Engineer: The target is a transposase from Alphaproteobacteria, possibly just one domain of it: MLRRLLAQRLAQIERQVARVEATMHALVASDAEPVARLDILVSIPGISIASATALLADMPELGAITGKEAAALAGLAPMSRQSGQWQGQERIQGGRRAVRQALFMPTLCAIQHKSAARAKFEDLVQAGKPRKVAVTAVMRKLIVLANALLRDRLKWAPEPA

The starting minibinder is: MRRRRRRQRRLRRYIKRALRRVLGKGDPRLEKILEYAFFMFLHGGGSLEEAVEIVADVFDLSPEEEEVLRRAAEIVEEELRRE

Modelled complex:
Amino acid sequence: MLRRLLAQRLAQIERQVARVEATMHALVASDAEPVARLDILVSIPGISIASATALLADMPELGAITGKEAAALAGLAPMSRQSGQWQGQERIQGGRRAVRQALFMPTLCAIQHKSAARAKFEDLVQAGKPRKVAVTAVMRKLIVLANALLRDRLKWAPEPA
Amino acid sequence: MRRRRRRQRRLRRYIKRALRRVLGKGDPRLEKILEYAFFMFLHGGGSLEEAVEIVADVFDLSPEEEEVLRRAAEIVEEELRRE
């Protein structure tokens, strides 16, 4: 009984997710440029339609800015103050919470598998960095990559070994 | 594939139960965030406490929400150990 109820709830949630995704896709498809941008983002391993849609909705300037600006807007820029004249304002800038949250699961997928992202994560941890710093660094690389691909209108391809 | 899917369903069940115990009600948002913490814990190395700290920062949780996750995570971890 409980297992059947859980299966029914999961199926309901899956249908709700599918409906939301279809609505998002229909809204994006009203303009051919957003469809092309969605296709580029989804090409990145670990980025789902839901994640890509959230990125485009919450950072529409993605692809038209620098990688540094994209990282900063996502709240993923390094927290150190280079000049030193500020007074506590340069703590973790909140950035766009929805963008940062949309990047998290793709980041975990990237570090789970053998990849450049996993190698970077492991290198930072071996160098003594907290895992939070290593995760943030991979998230930053991912948004910088997404920005570059949208800027250049290129789908993702694996880097040469 | 069937084995991985079965483990994920069991994890989600434990998470839902643990959060209901700690909060007195369901919270699908926190359930998902705690699932992410366990994904980080199981695949990223380190401690479960560290994984909770990471998701609390990423998802901008309040100190109260983070404590809820920490307590729920302990309950789930205990359930996983028994199996």
């Amino acid at each position: 009984m409980l297992r059947r109820l859980l299966a029914q709830r999961l199926a309901q949630i899956e249908r709700q997710v599918a409906r939301v995704e279809a609505t998002m896709h229909a809204l994006v498809a009203s303009d051919a440029e957003p469809v092309a941008r969605l296709d580029i983002l989804v090409s990145i391993p670990g980025i789902s339609i839901a994640s890509a849609t959230a990125l485009l909705a919450d950072m529409p300037e993605l692809g038209a800015i620098t990688g540094k600006e994209a990282a900063a807007l996502a709240g993923l820029a390094p927290m150190s103050r280079q000049s030193g004249q500020w007074q506590g304002q340069e703590r973790i800038q909140g950035g766009r919470r929805a963008v940062r949250q949309a990047l998290f699961m793709p980041t975990l997928c990237a570090i789970q598998h053998k990849s450049a992202a996993r190698a970077k994560f492991e290198d930072l941890v071996q160098a003594g960095k907290p895992r939070k710093v290593a995760v943030t660094a991979v998230m930053r690389k991912l948004i910088v990559l997404a920005n570059a691909l949208l800027r250049d209108r290129l789908k993702w391809a694996p880097e040469p070994a | 594939m069937r084995r991985r899917r079965r483990r994920q369903r069991r994890l989600r069940r434990y998470i839902k139960r643990a959060l209901r115990r700690v909060l007195g009600k369901g919270d699908p948002r926190l359930e998902k965030i705690l699932e992410y913490a366990f994904f980080m814990f199981l695949h990223g190395g380190g401690s479960l406490e560290e994984a909770v700290e990471i998701v609390a920062d990423v998802f901008d949780l309040s100190p109260e929400e983070e404590e809820v996750l920490r307590r729920a995570a302990e309950i789930v971890e205990e359930e996983l150990r028994r199996e």

Where do they meet?

Analyst: Mainly along binder helices 2 and 3, which cover a helical patch of the target. Its hydrophobic residues include F104, M105, L108, I111, F121, V135 and M139, alongside Q101, Q112 and the positively charged R97, R100, R131 and K132. All structures and binding effects here are model predictions, and experiments might show otherwise.

Engineer: Take F39->Y/G45->S/I54->V/D60->E. Binder F39 rests on target M105, L108 and Q112, G45 grazes R131, I54 meets F104, R131, K132 and V135, and D60 pairs with R97. Would the complex be more or less stable?

Analyst: Less stable, by prediction, so the starting design remains the parent. No reliable pose emerges, and the loss cannot be assigned to any one mutation.

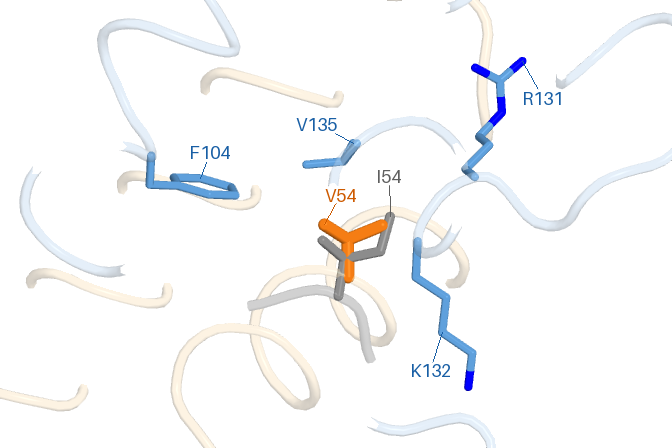
I54->V beside target F104, R131, K132 and V135, with the old side chain gray, the new one orange and target residues blue. The close-ups each come from a single predicted structure, whose polar contacts are dashed; the text goes by what most predictions agree on, which may be fewer bonds.

Engineer: M40->E changes a helix 2 methionine lying against target L108, F121, R131 and V135. Would dropping this variant mean missing a better binder?

Analyst: No, drop it; predicted binding declines sharply, with no dependable placement on the target. Burying a charge among mostly hydrophobic side chains is probably costly.

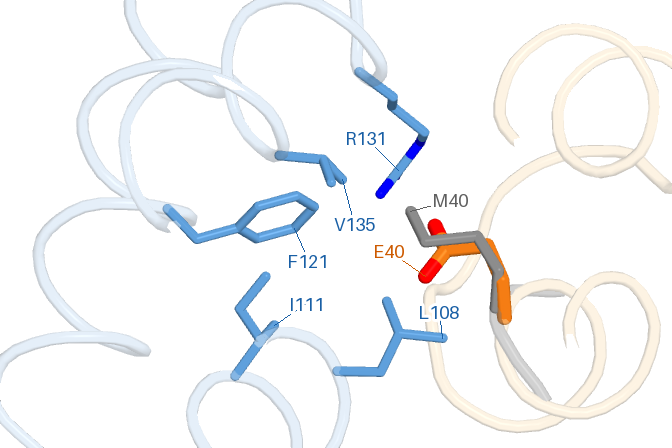
M40->E among target L108, I111, F121, R131 and V135.

Engineer: In helix 3, binder E50 lies against target R131, forming a salt bridge and a hydrogen bond to its backbone. Rate E50->Q as positive, negative or null for affinity.

Analyst: Negative, the model suggests. Q50 only brushes R131, and binder M40 loses contact with that arginine too. Glutamine is about glutamate's size but neutral, which points to the charge as important.

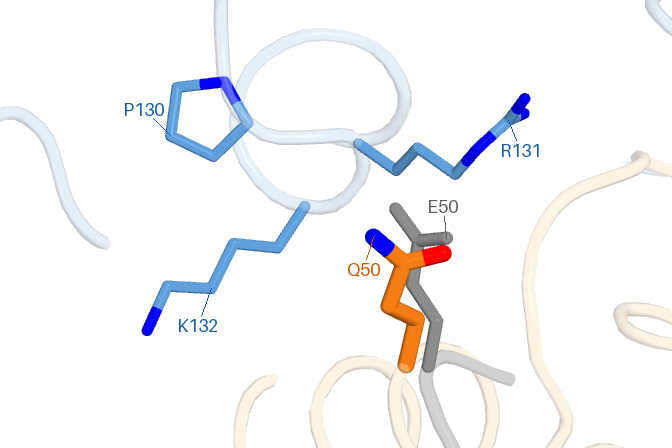
E50->Q near target P130, R131 and K132.

Engineer: Does E50->V, replacing that same partner of target R131, improve or worsen binding?

Analyst: It worsens predicted binding greatly, and the pose becomes uncertain. Valine lacks glutamate's charge and also the reach and polarity that glutamine retains, which may explain the larger loss.

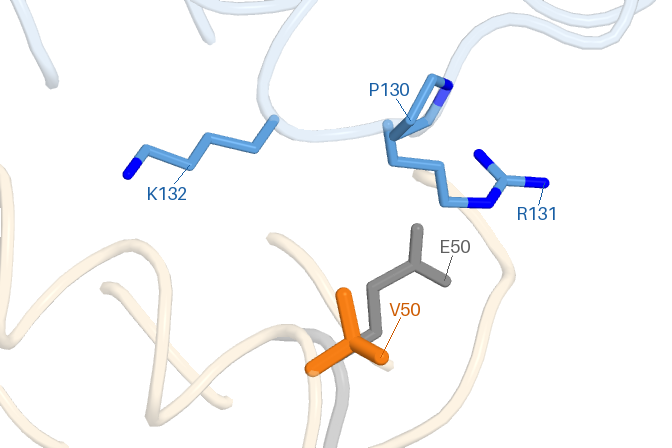
E50->V near target P130, R131 and K132.

Engineer: Consider K16->R/K32->E/G45->K/V55->T. Neither binder lysine has a steady target contact, while G45 skims target R131 and V55 sits on F104. Would the complex gain or lose stability?

Analyst: It is predicted to lose a great deal, with no trustworthy pose. A lysine at 45 might repel target R131, but this combination does not isolate that.

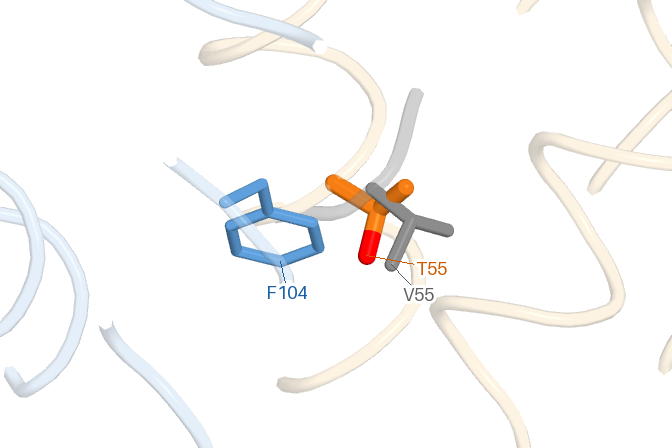
V55->T beside target F104.

Engineer: K16->A shortens a helix 1 residue with no lasting target contact. Would I miss a better binder by skipping it?

Analyst: No, it is expected to bind about the same. Alanine makes no steady contact either, and the parent keeps K16.

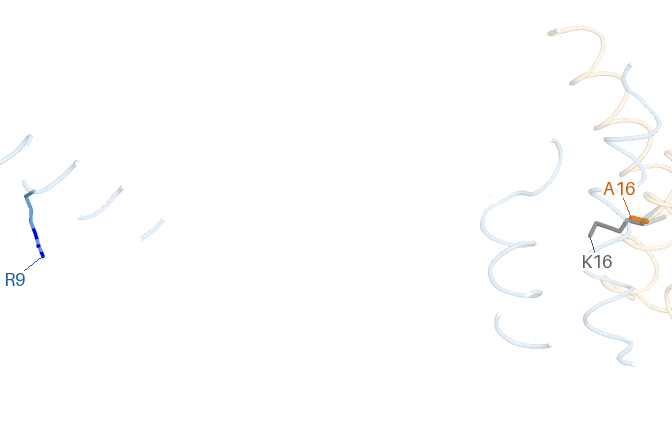
K16->A with target R9.

Engineer: Binder R13, also in helix 1, has no regular partner on the target. How does R13->I rate for affinity?

Analyst: Null, by prediction. Isoleucine finds no partner either, so the added hydrophobic surface seems to go unused. R13 stays.

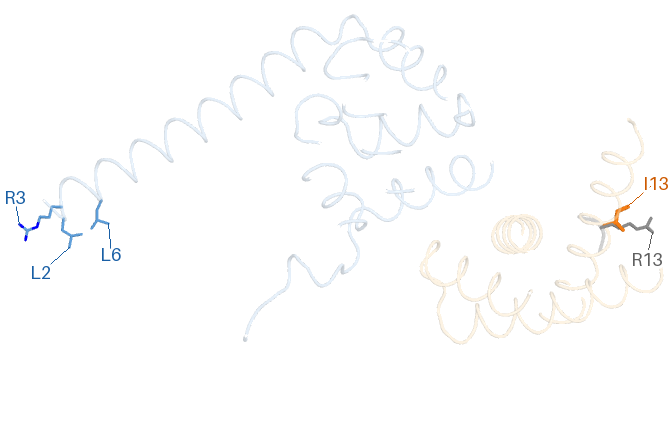
R13->I with target L2, R3 and L6.

Engineer: What about R13->N/G44->A/I54->M/D57->K? Binder R13 is free of the target, G44 has a backbone hydrogen bond to target R131, I54 touches F104, R131, K132 and V135, and D57 leans on K132. Better or worse?

Analyst: Far worse in the model, which cannot settle on a bound arrangement. Placing lysine beside target K132 could cause repulsion, though the other mutations may contribute.

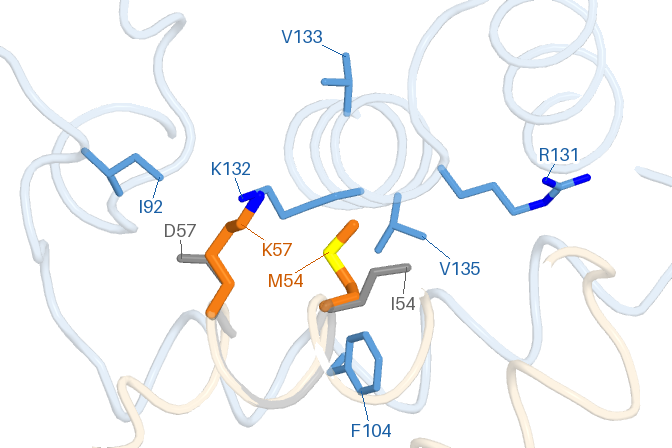
I54->M and D57->K laid onto the parent's pose, near target F104, R131, K132 and V135.

Engineer: G44->L changes the loop glycine just after helix 2, whose backbone bonds to target R131. Would that complex be more or less stable?

Analyst: More stable, by prediction, and this becomes the parent. L44 keeps the backbone bond and reaches target L108, I111 and F121, probably covering hydrophobic surface that glycine cannot. Binder D57 gains a salt bridge to target K132, and V58 a backbone hydrogen bond to Q101, while binder M40 gives up F121, R131 and V135.

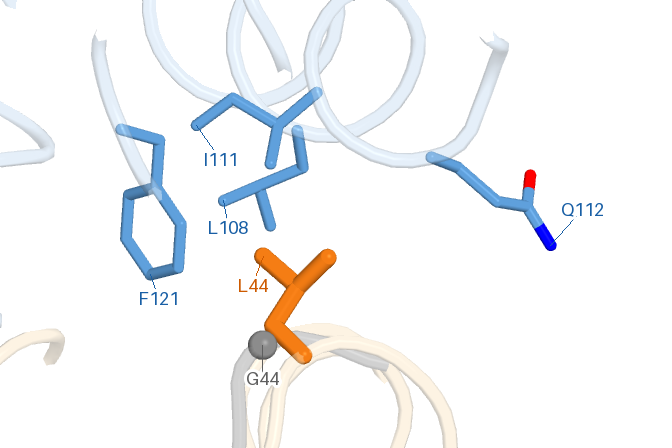
G44->L among target L108, I111, Q112 and F121.

Engineer: L44->M replaces that leucine against target L108, I111 and F121. Would leaving it out cost me a better binder?

Analyst: No, computed binding is about the same, so L44 stays. Methionine keeps those contacts and the backbone bond, although binder M40 loses target L108 and V58 loses its bond to Q101. Either aliphatic side chain seems to suit this spot.

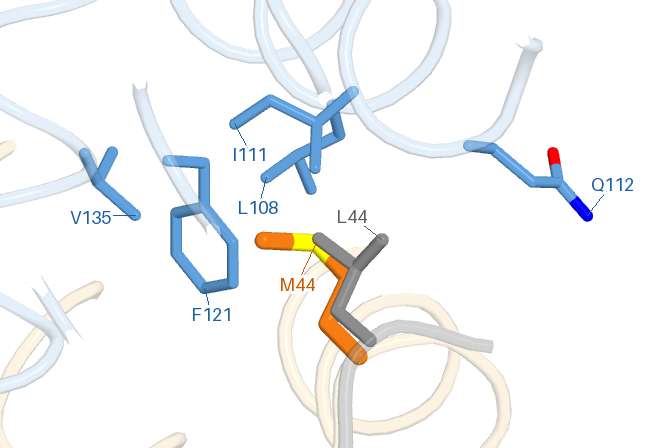
L44->M among target L108, I111, Q112, F121 and V135.

Engineer: Rate F39->Q/G45->W/D57->E/D60->W. Binder F39 covers target M105, L108 and Q112, G45 hardly meets R131, and D57 and D60 form salt bridges with K132 and R97, respectively.

Analyst: Strongly negative for predicted affinity. The binder shifts, with W45 against target I111, F121 and R131, and W60 against G75, E90 and R100. Q39 merely grazes M105, E57 touches K132 without a salt bridge, and binder L44 and E50 lose their hydrogen bonds to R131. The tryptophan contacts apparently cannot repay the lost packing and charge pairing.

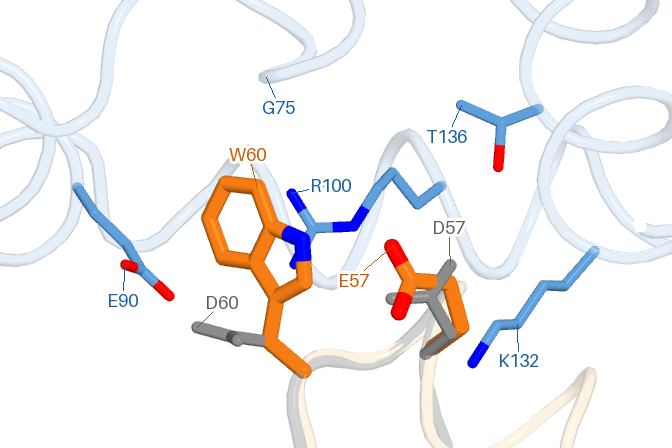
D60->W and D57->E near target G75, E90, R100, K132 and T136, with the parent laid onto the new pose.

Engineer: Does R4->K/L44->F/G45->P/V58->A improve or worsen binding? Binder R4 brushes target Q112, and G45 brushes R131. L44 covers L108, I111 and F121 and bonds to R131, while V58 touches F104 and bonds to Q101.

Analyst: It worsens modelled binding considerably. K4 has no steady contact, and F44 trades target F121 for Q112. P45 takes over the backbone bond to R131, and A58 keeps F104 but bonds to R100. Binder F39 loses Q112, E50 its hydrogen bond and D57 its salt bridge. A bulkier, stiffer loop may disturb its neighbours, but the smaller residue at 58 could also matter.

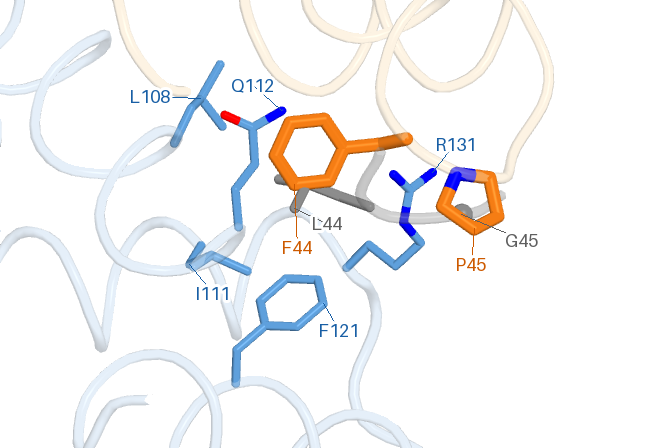
L44->F and G45->P near target L108, I111, Q112, F121 and R131.

Engineer: V58->F alone replaces that helix 3 valine, with its contact to target F104 and backbone bond to Q101. What happens to the stability of the complex?

Analyst: It is predicted to rise, making this the parent. F58 keeps both interactions and adds target V135 and M139. The larger ring probably fills this hydrophobic area more completely.

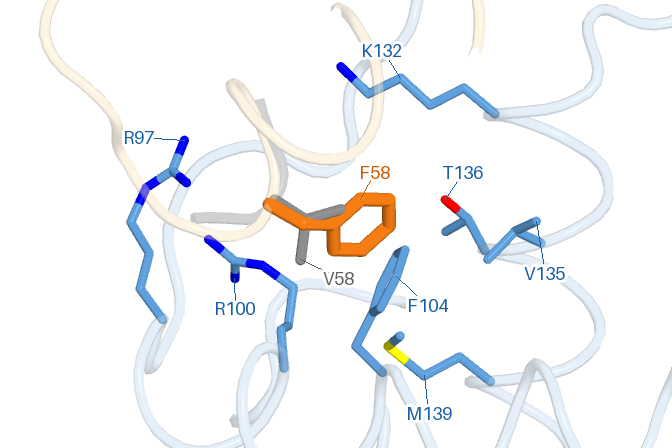
V58->F with target residues including F104, V135 and M139.

Engineer: In Y36->Q/E53->R/V55->T/D60->E, binder Y36 starts against target F104 and M105, E53 has no steady partner, V55 touches F104, and D60 pairs with R97. Would dropping it mean missing a better binder?

Analyst: Yes, keep it; predicted binding improves, and all four mutations join the parent. Q36 and T55 retain their predecessors' contacts, R53 stays unengaged, and E60 bridges to both target R97 and R100. Binder F39 gains C109, while G45 loses a backbone bond to R131. Glutamate's longer reach may help, but no mutation is isolated. D60->E and V55->T also appear in earlier losing variants, so a poor combination need not condemn each member.

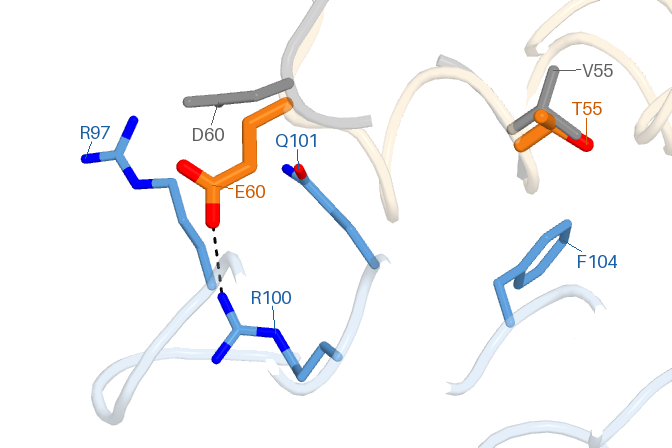
D60->E and V55->T near target R97, R100, Q101 and F104.

Engineer: K32->E reverses a helix 2 charge that has no persistent target contact. Positive, negative or null?

Analyst: Null for computed affinity. E32 also stays out of the interface, which likely explains it. The parent keeps K32.

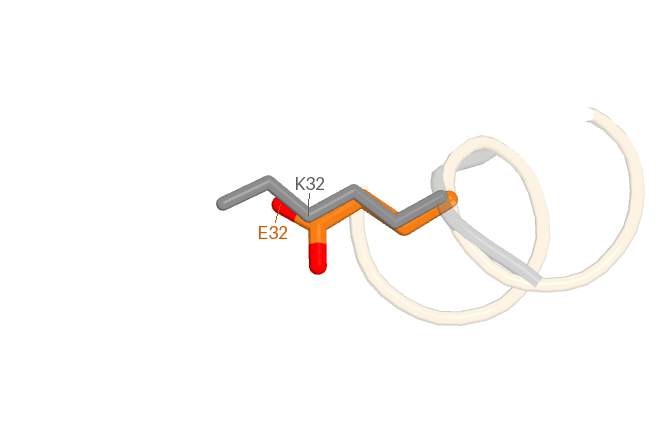
K32->E, with no target residue close enough to draw.

Engineer: Binder Q8, in helix 1, holds no steady contact with the target. Does Q8->R help or hurt binding?

Analyst: Neither; the prediction looks neutral. Arginine finds no lasting partner despite its length, so Q8 stays.

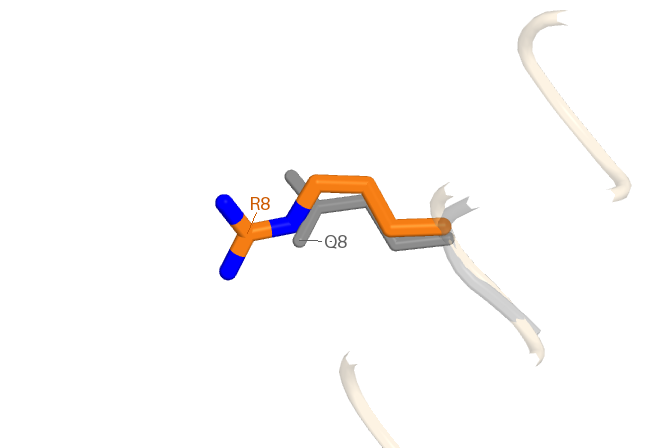
Q8->R, with no target residue near enough to show.

Engineer: E74->R changes a helix 4 residue outside the interface. Would the complex be more or less stable?

Analyst: About equally stable in the model, and the parent is unchanged. R74 is presumably too far from the target for the reversal to matter.

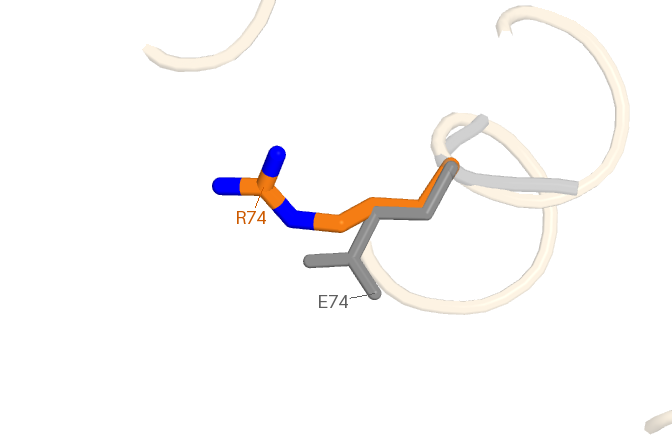
E74->R, with no target residue within drawing range.

Engineer: Consider G46->S/E50->W/I54->L/F58->Y. Binder G46 grazes target R131, E50 pairs with it, I54 lies on R131 and K132, and F58 covers F104, V135 and M139. Would I miss a better binder by dropping it?

Analyst: No, expected binding falls steeply, and no convincing pose remains. Losing the E50 charge fits the other results at that position, and tyrosine may bury a hydroxyl unfavorably, but their effects cannot be separated.

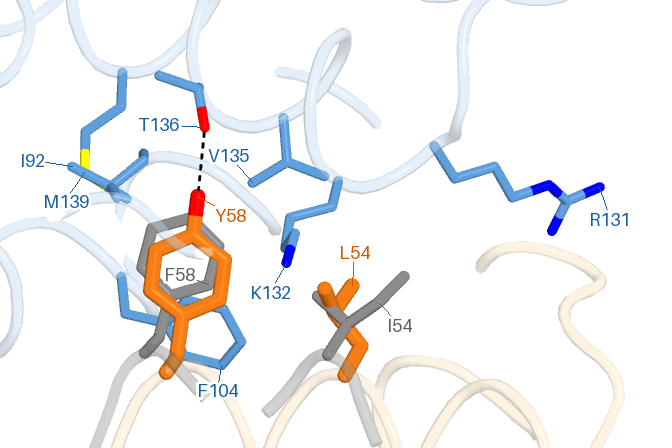
F58->Y and I54->L near target F104, R131, K132, V135 and M139.

Engineer: Which design comes out best overall?

Analyst: The one carrying Y36->Q/G44->L/E53->R/V55->T/V58->F/D60->E. It is predicted to bind far better than the start, with a confidently modelled interface: MRRRRRRQRRLRRYIKRALRRVLGKGDPRLEKILEQAFFMFLHLGGSLEEAVRITADFFELSPEEEEVLRRAAEIVEEELRRE

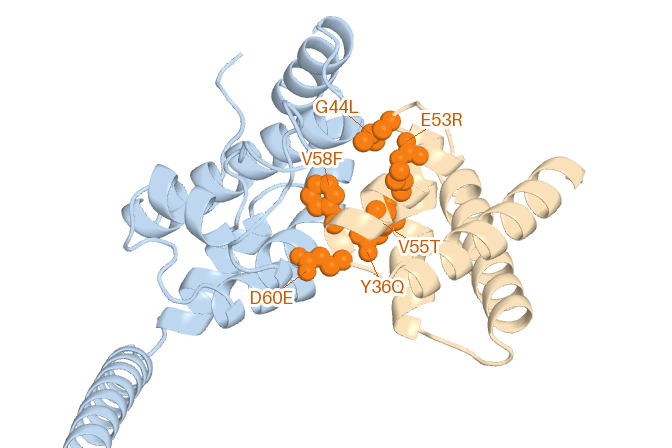
The final complex, with the target pale blue, the binder pale orange and side chains that differ from the start as orange spheres.

Engineer: So what does this target want from a binder?

Analyst: The predictions favor hydrophobic packing bordered by acidic residues. The clearest gains come from leucine at binder position 44, against target I111 and F121, and phenylalanine at 58, against F104, V135 and M139. Methionine serves about equally at 44. Binder F39, M40, I54 and F59 supply further packing, and H43 hydrogen-bonds to target Q112. Polar Q36 and T55 are accommodated beside target F104, at least in combination.

Around that patch, binder E50 pairs with target R131, D57 with K132, and E60 with R97 and R100. The case for glutamate at 50 is strongest, because single mutations test it. The predictions argue against removing that charge or placing an acid at 40, and they show little effect from single mutations at 8, 13, 16, 32 or 74. Bulk appears to help where it fits hydrophobic target surface while leaving the surrounding salt bridges intact.